An arginine on a loop of ribonuclease VapC from Caldilineaceae, met by three side chains of the starting nanobody, distinguished a largely helical site that mixed charged and nonpolar residues. Every structure and binding effect described here was predicted by computation, not measured.

Target sequence: MGFLIDSAVLIAVERERISLDKITADLTDHPLAMSAITASELLHGVHRAKEAPIRHKRANFVDYLLGLFPVIPVDLEVARIHAVLWAGLAERGEQIGAHDLLIAATARSLNYGVVTFYVREFERIPNLTIYNPAAS

Starting nanobody: EVQLLESGGGLVQPGGSLRLSCAASGRTDRTVVMAWFRQAPGKERELVSEIVGGELINYADSVKGRFTISRDNSKNTLYLQMNSLKPEDTAVYYCNALIKSGGSFTDYWGQGTLVTVSS

Modelled complex:
């Protein structure tokens, strides 16, 4: 089983608040990837940096991550799964952030889990494995 | 926009205690990190303690066993209980939060609160 790493975890790694080595060691033998939504969030952060030295450092780190992890597109298979999950949430009267639902659908299309701090958000998705790197 | 307001600094004798508070206000989607930093005169700002992902707590070696970080989510407030204070703990203490809002990540900083430890 593989895992998709969400942007908050990767930003925490960039800021040296959590170790990428710890995450990869904890998930030895598990393929790691990111969704295209996560890639978009990271790249958005590069374009939001106002000062050139900060923007360059952030761009270099994001480029490194994009080279290290496969980026999984949102295709028709993901869209079909997303629609099922979205309808199920609506029927239960539950909501999840739009980006998080697309990330969850991408993970489900691959039978992958998600690496995230936001356990309570992603727990609303049936049959989704969650790894929280902040938990001991 | 998020604002961080520190309070609780002051003058204290060695061996004494202080409790710092940092109230966060404004719109947030998700907090990634909340932290306390300090800057002593003539020194670089350094991390004192942090909560990552709401659960992972780290302390600088110099404060382990003496300082305790905690968070009250209902009040959106971060605390630092500082016990057994030493003269070398004298610094301006800053609250920091890394917050995800609308797909963007932003660092917020408070203006700081002065802690002076002297006899």

Numbering runs sequentially along each chain, not by an antibody scheme, and the loop arginine is the target's Arg17. Each replacement was made in the best nanobody so far, called the parent.

The first design changed leucine 98 to tyrosine in CDR3, where the leucine lay against the target's Arg15. It ranked lower. The tyrosine reached target Ile11 and Arg58, and the nanobody shifted and lost its packing on Phe117, probably to accommodate the ring.

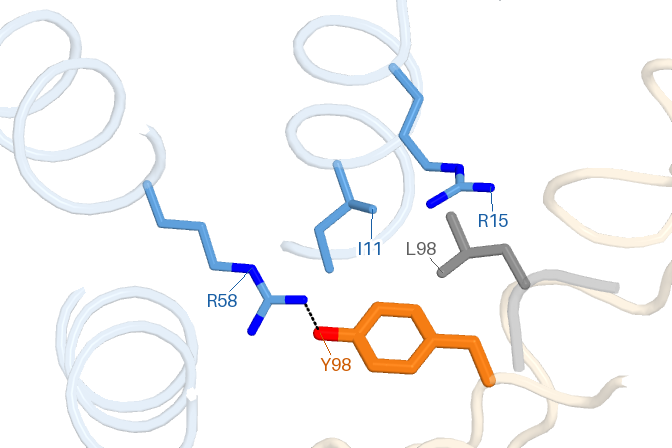
Leucine 98 (gray) to tyrosine (orange), with target Ile11, Arg15 and Arg58 in blue. Dashes in these pictures mark polar contacts in a single prediction; the text counts only contacts that most of the models share.

Changing leucine 98 to aspartate put an acid beside the same arginine. This design also ranked lower. Although the aspartate formed a salt bridge with Arg15, that apparently did not make up for the leucine's nonpolar packing.

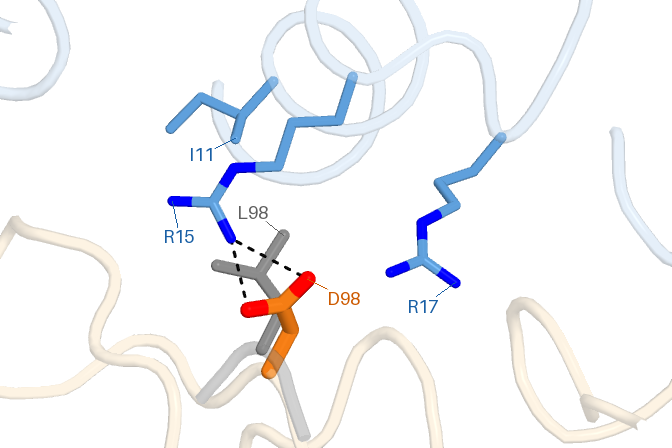
Leucine 98 to aspartate, with target Ile11, Arg15 and Arg17.

In CDR2, glycine 53 to tyrosine enlarged a residue that only grazed target Phe117 and Ala134. Predicted binding was far worse, and no reliable pose emerged. The loop may have lacked room for a side chain or needed glycine's flexibility.

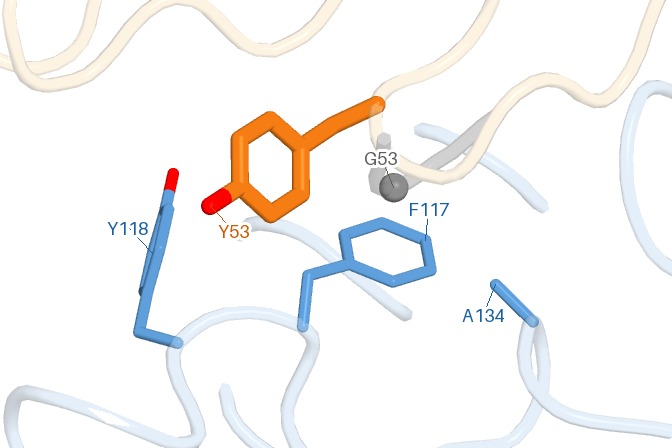
Glycine 53 to tyrosine, with target Phe117, Tyr118 and Ala134.

Glutamate 50 to arginine reversed a CDR2 charge that had paired with target Arg17. The design ranked far lower and could not be placed with confidence. Trading a salt bridge for two neighboring positive charges was the likely cause.

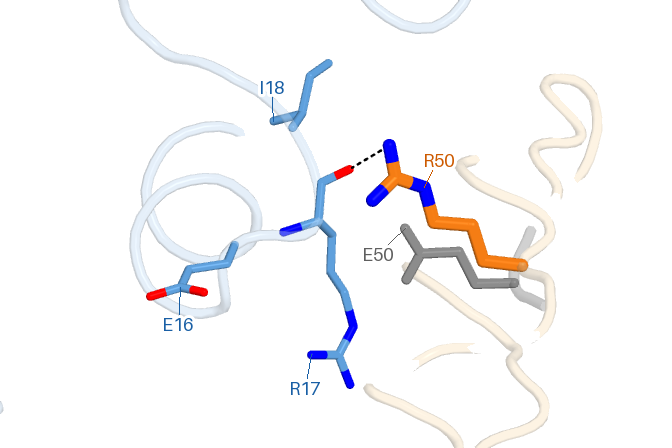
Glutamate 50 to arginine, with target Glu16, Arg17 and Ile18.

Leucine 56 to phenylalanine altered the CDR2 residue resting on target Ile18 and Ala134. It was predicted to bind far worse, with an uncertain pose. A rigid ring perhaps could not fit where the branched leucine had.

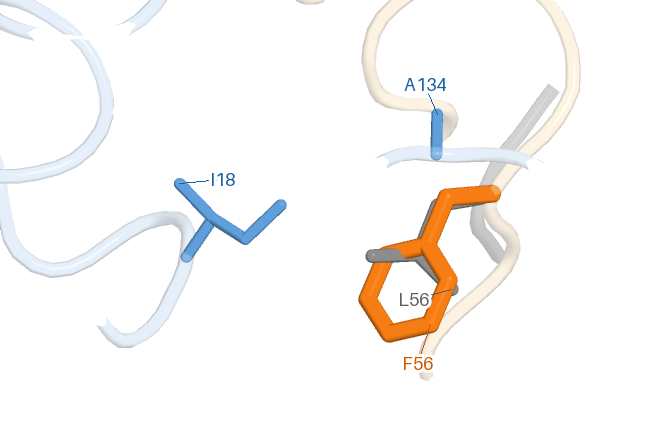
Leucine 56 to phenylalanine, with target Ile18 and Ala134.

The next design combined glycine 53 to asparagine, near target Phe117 and Ala134, with phenylalanine 105 to tyrosine, where the CDR3 ring covered target Ser7, Ala8 and Ile11. It ranked far lower and gave no dependable pose. Losing the glycine may again have been costly, but the two effects could not be separated.

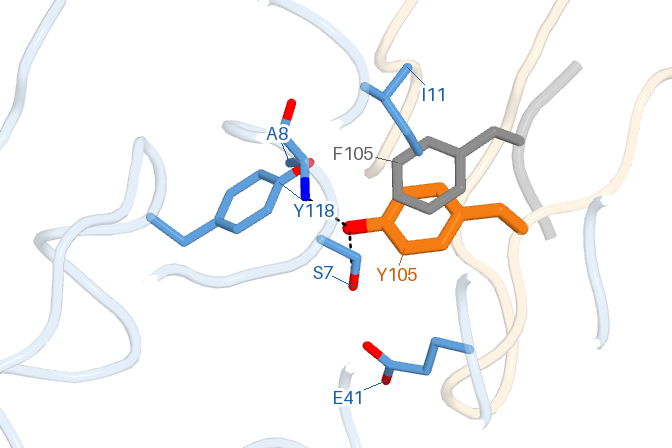
Phenylalanine 105 to tyrosine, with target Ser7, Ala8 and Ile11.

In CDR1, arginine 30 to aspartate replaced a residue that formed salt bridges with target Asp100 and Glu121 and leaned on Tyr118. The design ranked lower. The aspartate merely brushed Tyr118, and the nanobody's Val32 lost contact with target Ala8. An acid presumably suited this acidic patch poorly.

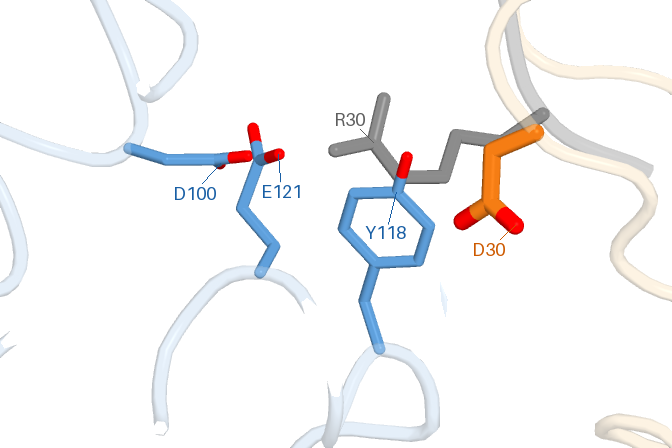
Arginine 30 to aspartate, with target Asp100, Tyr118 and Glu121.

Aspartate 107 to glycine removed a CDR3 side chain paired with target Arg15. The ranking was essentially unchanged, and the parent was retained. The glycine made no lasting contact, and the nanobody's Val32 left target Phe117, so the salt bridge seemed to add little overall.

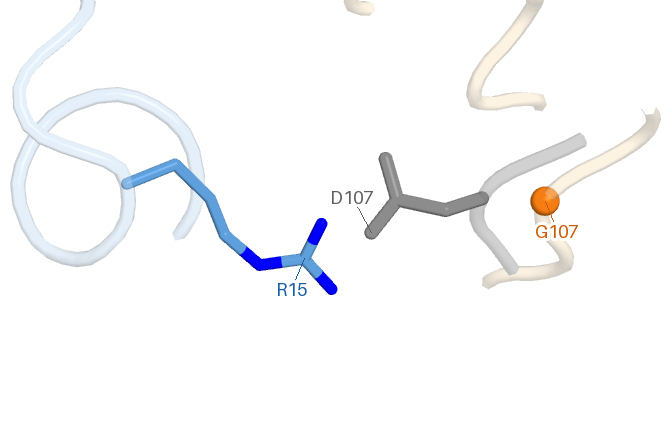
Aspartate 107 to glycine, with target Arg15.

Phenylalanine 105 to glutamine exchanged the ring over target Ser7, Ala8 and Ile11 for a flexible amide. This design ranked higher and became the parent. The glutamine kept the Ile11 contact, reached target Arg58 and hydrogen-bonded to Glu14 and Arg15. The nanobody's Val32 and Lys100 also gained packing against target Ala12 and Ala8, respectively. An amide both donates and accepts hydrogen bonds, which probably suited the adjacent acid and base.

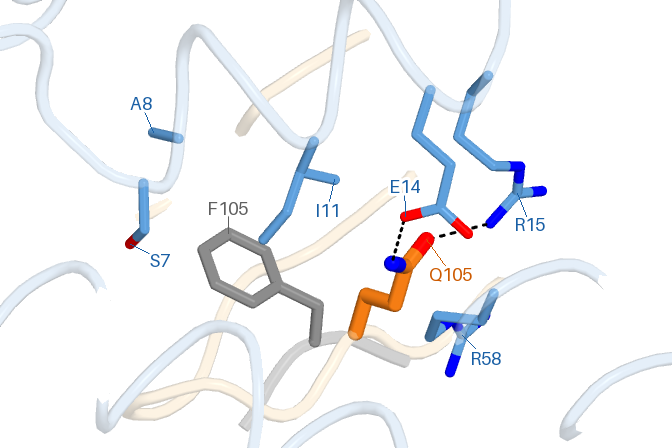
Phenylalanine 105 to glutamine, with target Ile11, Glu14, Arg15 and Arg58.

Two CDR1 replacements came together: arginine 30 to valine, at the salt bridges to target Asp100 and Glu121, and valine 33 to isoleucine, against target Arg17. Predicted binding was worse. Val30 touched target Tyr118, Ile33 stayed on Arg17, and the nanobody's Gly103 gained a backbone hydrogen bond to target Gly45. The lost salt bridges were a plausible cause, though neither replacement was tested alone.

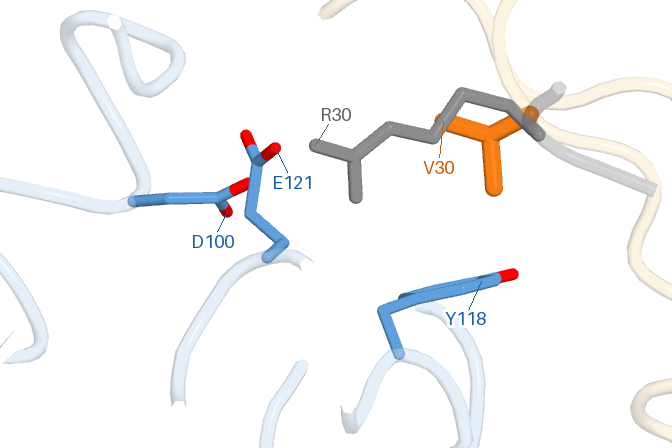
Arginine 30 to valine, with target Asp100, Tyr118 and Glu121.

Serine 104 to arginine lengthened a CDR3 residue in light contact with target His44, Gly45 and Arg48. It ranked far lower, leaving the pose unresolved. Crowding or repulsion near Arg48 may have contributed in this parent.

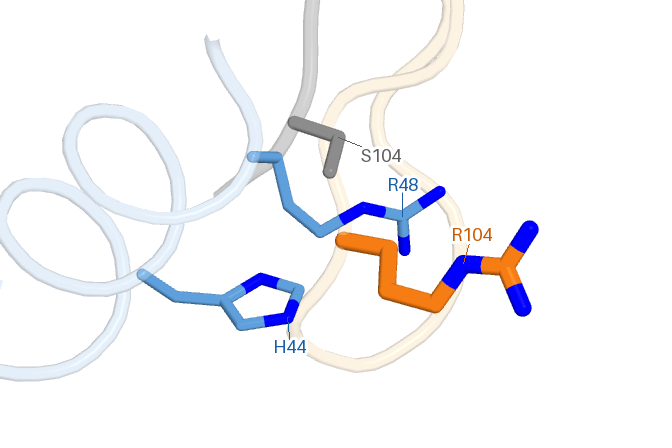
Serine 104 to arginine, with target His44 and Arg48.

Aspartate 107 to tyrosine put a ring in place of the salt bridge to target Arg15. The design was predicted to bind far worse. The tyrosine met target Arg58 and the nanobody shifted, its Val33 moving from Arg17 to Arg15. Since glycine had been tolerated here, added bulk was a likelier cause than lost charge.

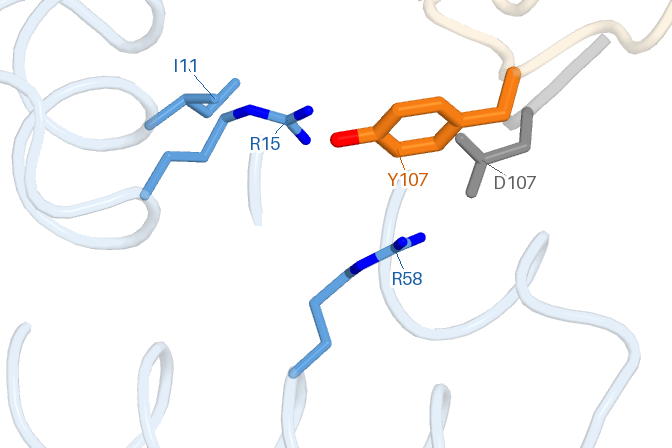
Aspartate 107 to tyrosine, with the parent laid onto the new pose beside target Ile11, Arg15 and Arg58.

Aspartate 29 to tryptophan changed a CDR1 residue that skimmed target Tyr118. It ranked far lower. The tryptophan found no stable partner, and the nanobody's Gln105 lost its hydrogen bond to target Arg15 while its Glu55 gained one to Asn132. These small changes did not explain so large a drop.

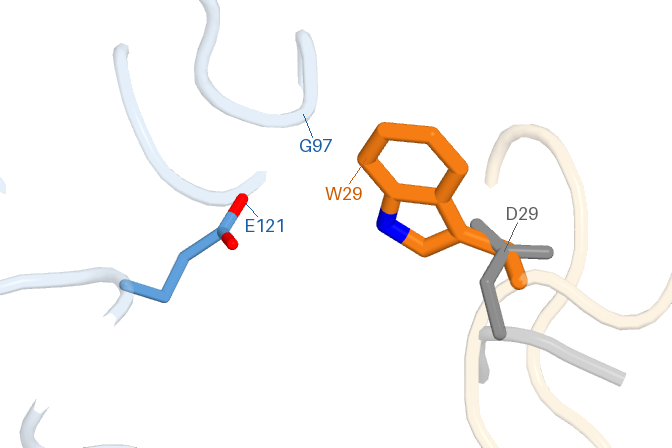
Aspartate 29 to tryptophan, with the parent laid onto the new pose beside target Gly97 and Glu121.

Valine 33 to phenylalanine enlarged the CDR1 side chain lying against target Arg17. The design was predicted to bind better and became the parent, retaining Gln105. The ring contacted both Arg15 and Arg17, probably helped by the way aromatic faces pack against arginine side chains.

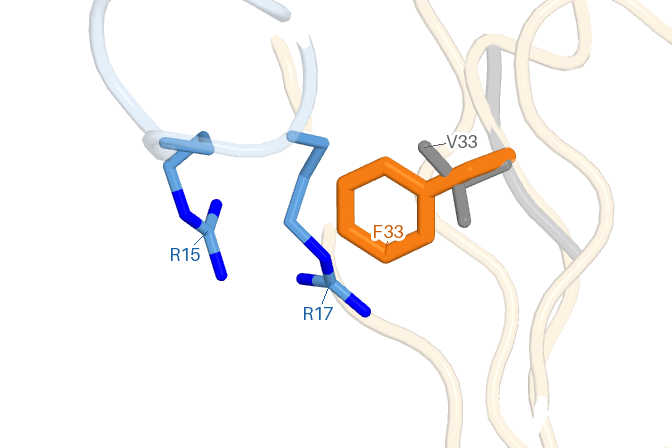
Valine 33 to phenylalanine, with target Arg15 and Arg17.

Phenylalanine 33 to arginine then replaced the ring touching those two target arginines. The design ranked far lower, with no trustworthy pose. A third positive charge there was probably repelled.

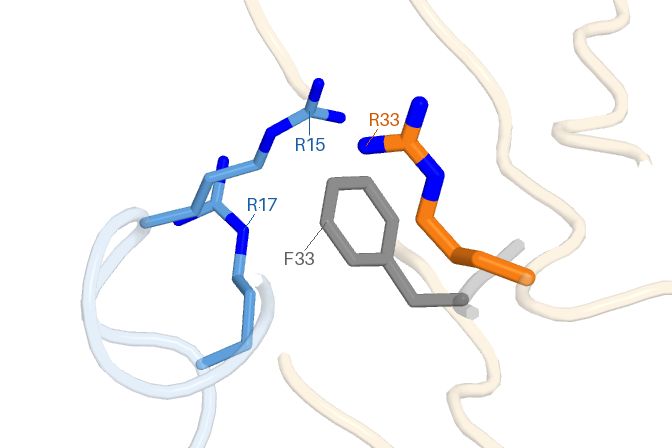
Phenylalanine 33 to arginine, with target Arg15 and Arg17.

In CDR2, valine 52 to glutamine altered another neighbor of target Arg17. Predicted binding was far worse, and the nanobody's placement was unclear. A longer, polar side chain may have disrupted compact nonpolar packing.

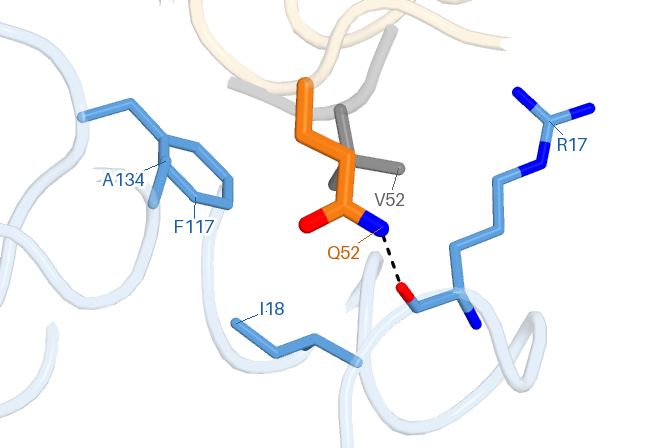
Valine 52 to glutamine, with target Arg17, Ile18, Phe117 and Ala134.

Lysine 100 to histidine was paired with serine 104 to arginine in CDR3. The lysine had hydrogen-bonded to target Ser7, touched Ala8 and formed a salt bridge with Glu41, while the serine lay against target Arg48. The design ranked higher, and both replacements were kept. His100 packed against Ala8 and Ile11, and Arg104 rested on Arg48 despite their like charges. The nanobody's Val32 also reached Ile11, and its Gly102 backbone hydrogen-bonded to target His44. Removing the lysine may have let the loop accommodate an arginine that had fared poorly alone. However, His100 was never tested separately, and the parent had since acquired Phe33.

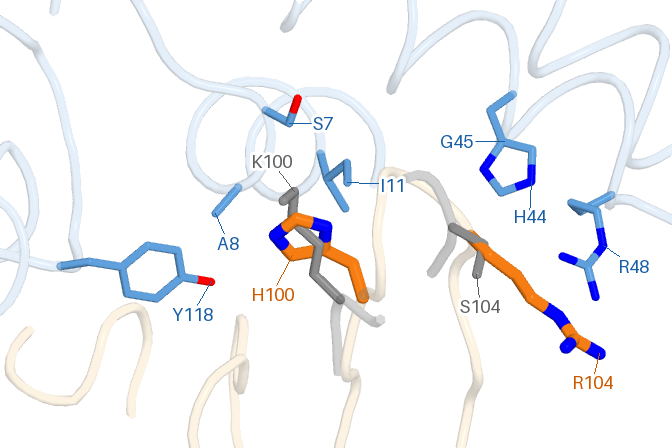
Lysine 100 to histidine and serine 104 to arginine, with target Ala8, Ile11, His44 and Arg48.

This design, carrying Phe33, His100, Arg104 and Gln105, was the best overall. It ranked far higher than the starting nanobody, and its interface was predicted with confidence.

Final nanobody: EVQLLESGGGLVQPGGSLRLSCAASGRTDRTVFMAWFRQAPGKERELVSEIVGGELINYADSVKGRFTISRDNSKNTLYLQMNSLKPEDTAVYYCNALIHSGGRQTDYWGQGTLVTVSS

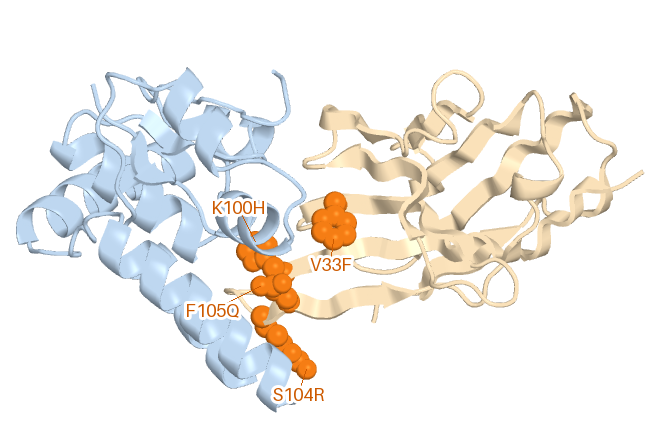
The final complex, with the target pale blue, the nanobody pale orange and side chains that differ from the start as orange spheres.

Overall, the predictions favored a binder that surrounded the target's Arg15 and Arg17 with an aromatic ring at position 33, an acid at 50, aliphatic side chains at 52 and 98, and a hydrogen-bonding amide at 105. They also favored keeping the binder's Arg30 opposite target Asp100 and Glu121, its Leu56 against Ile18 and Ala134, and its glycine at 53. Histidine at 100 and arginine at 104 were supported only as a pair, whereas the acid at 107 appeared dispensable. The replacements to avoid, by these predictions, were positive charges at 33 or 50, acids at 30 or 98, a longer polar side chain at 52, and bulky rings at 29, 53, 56, 98 or 107.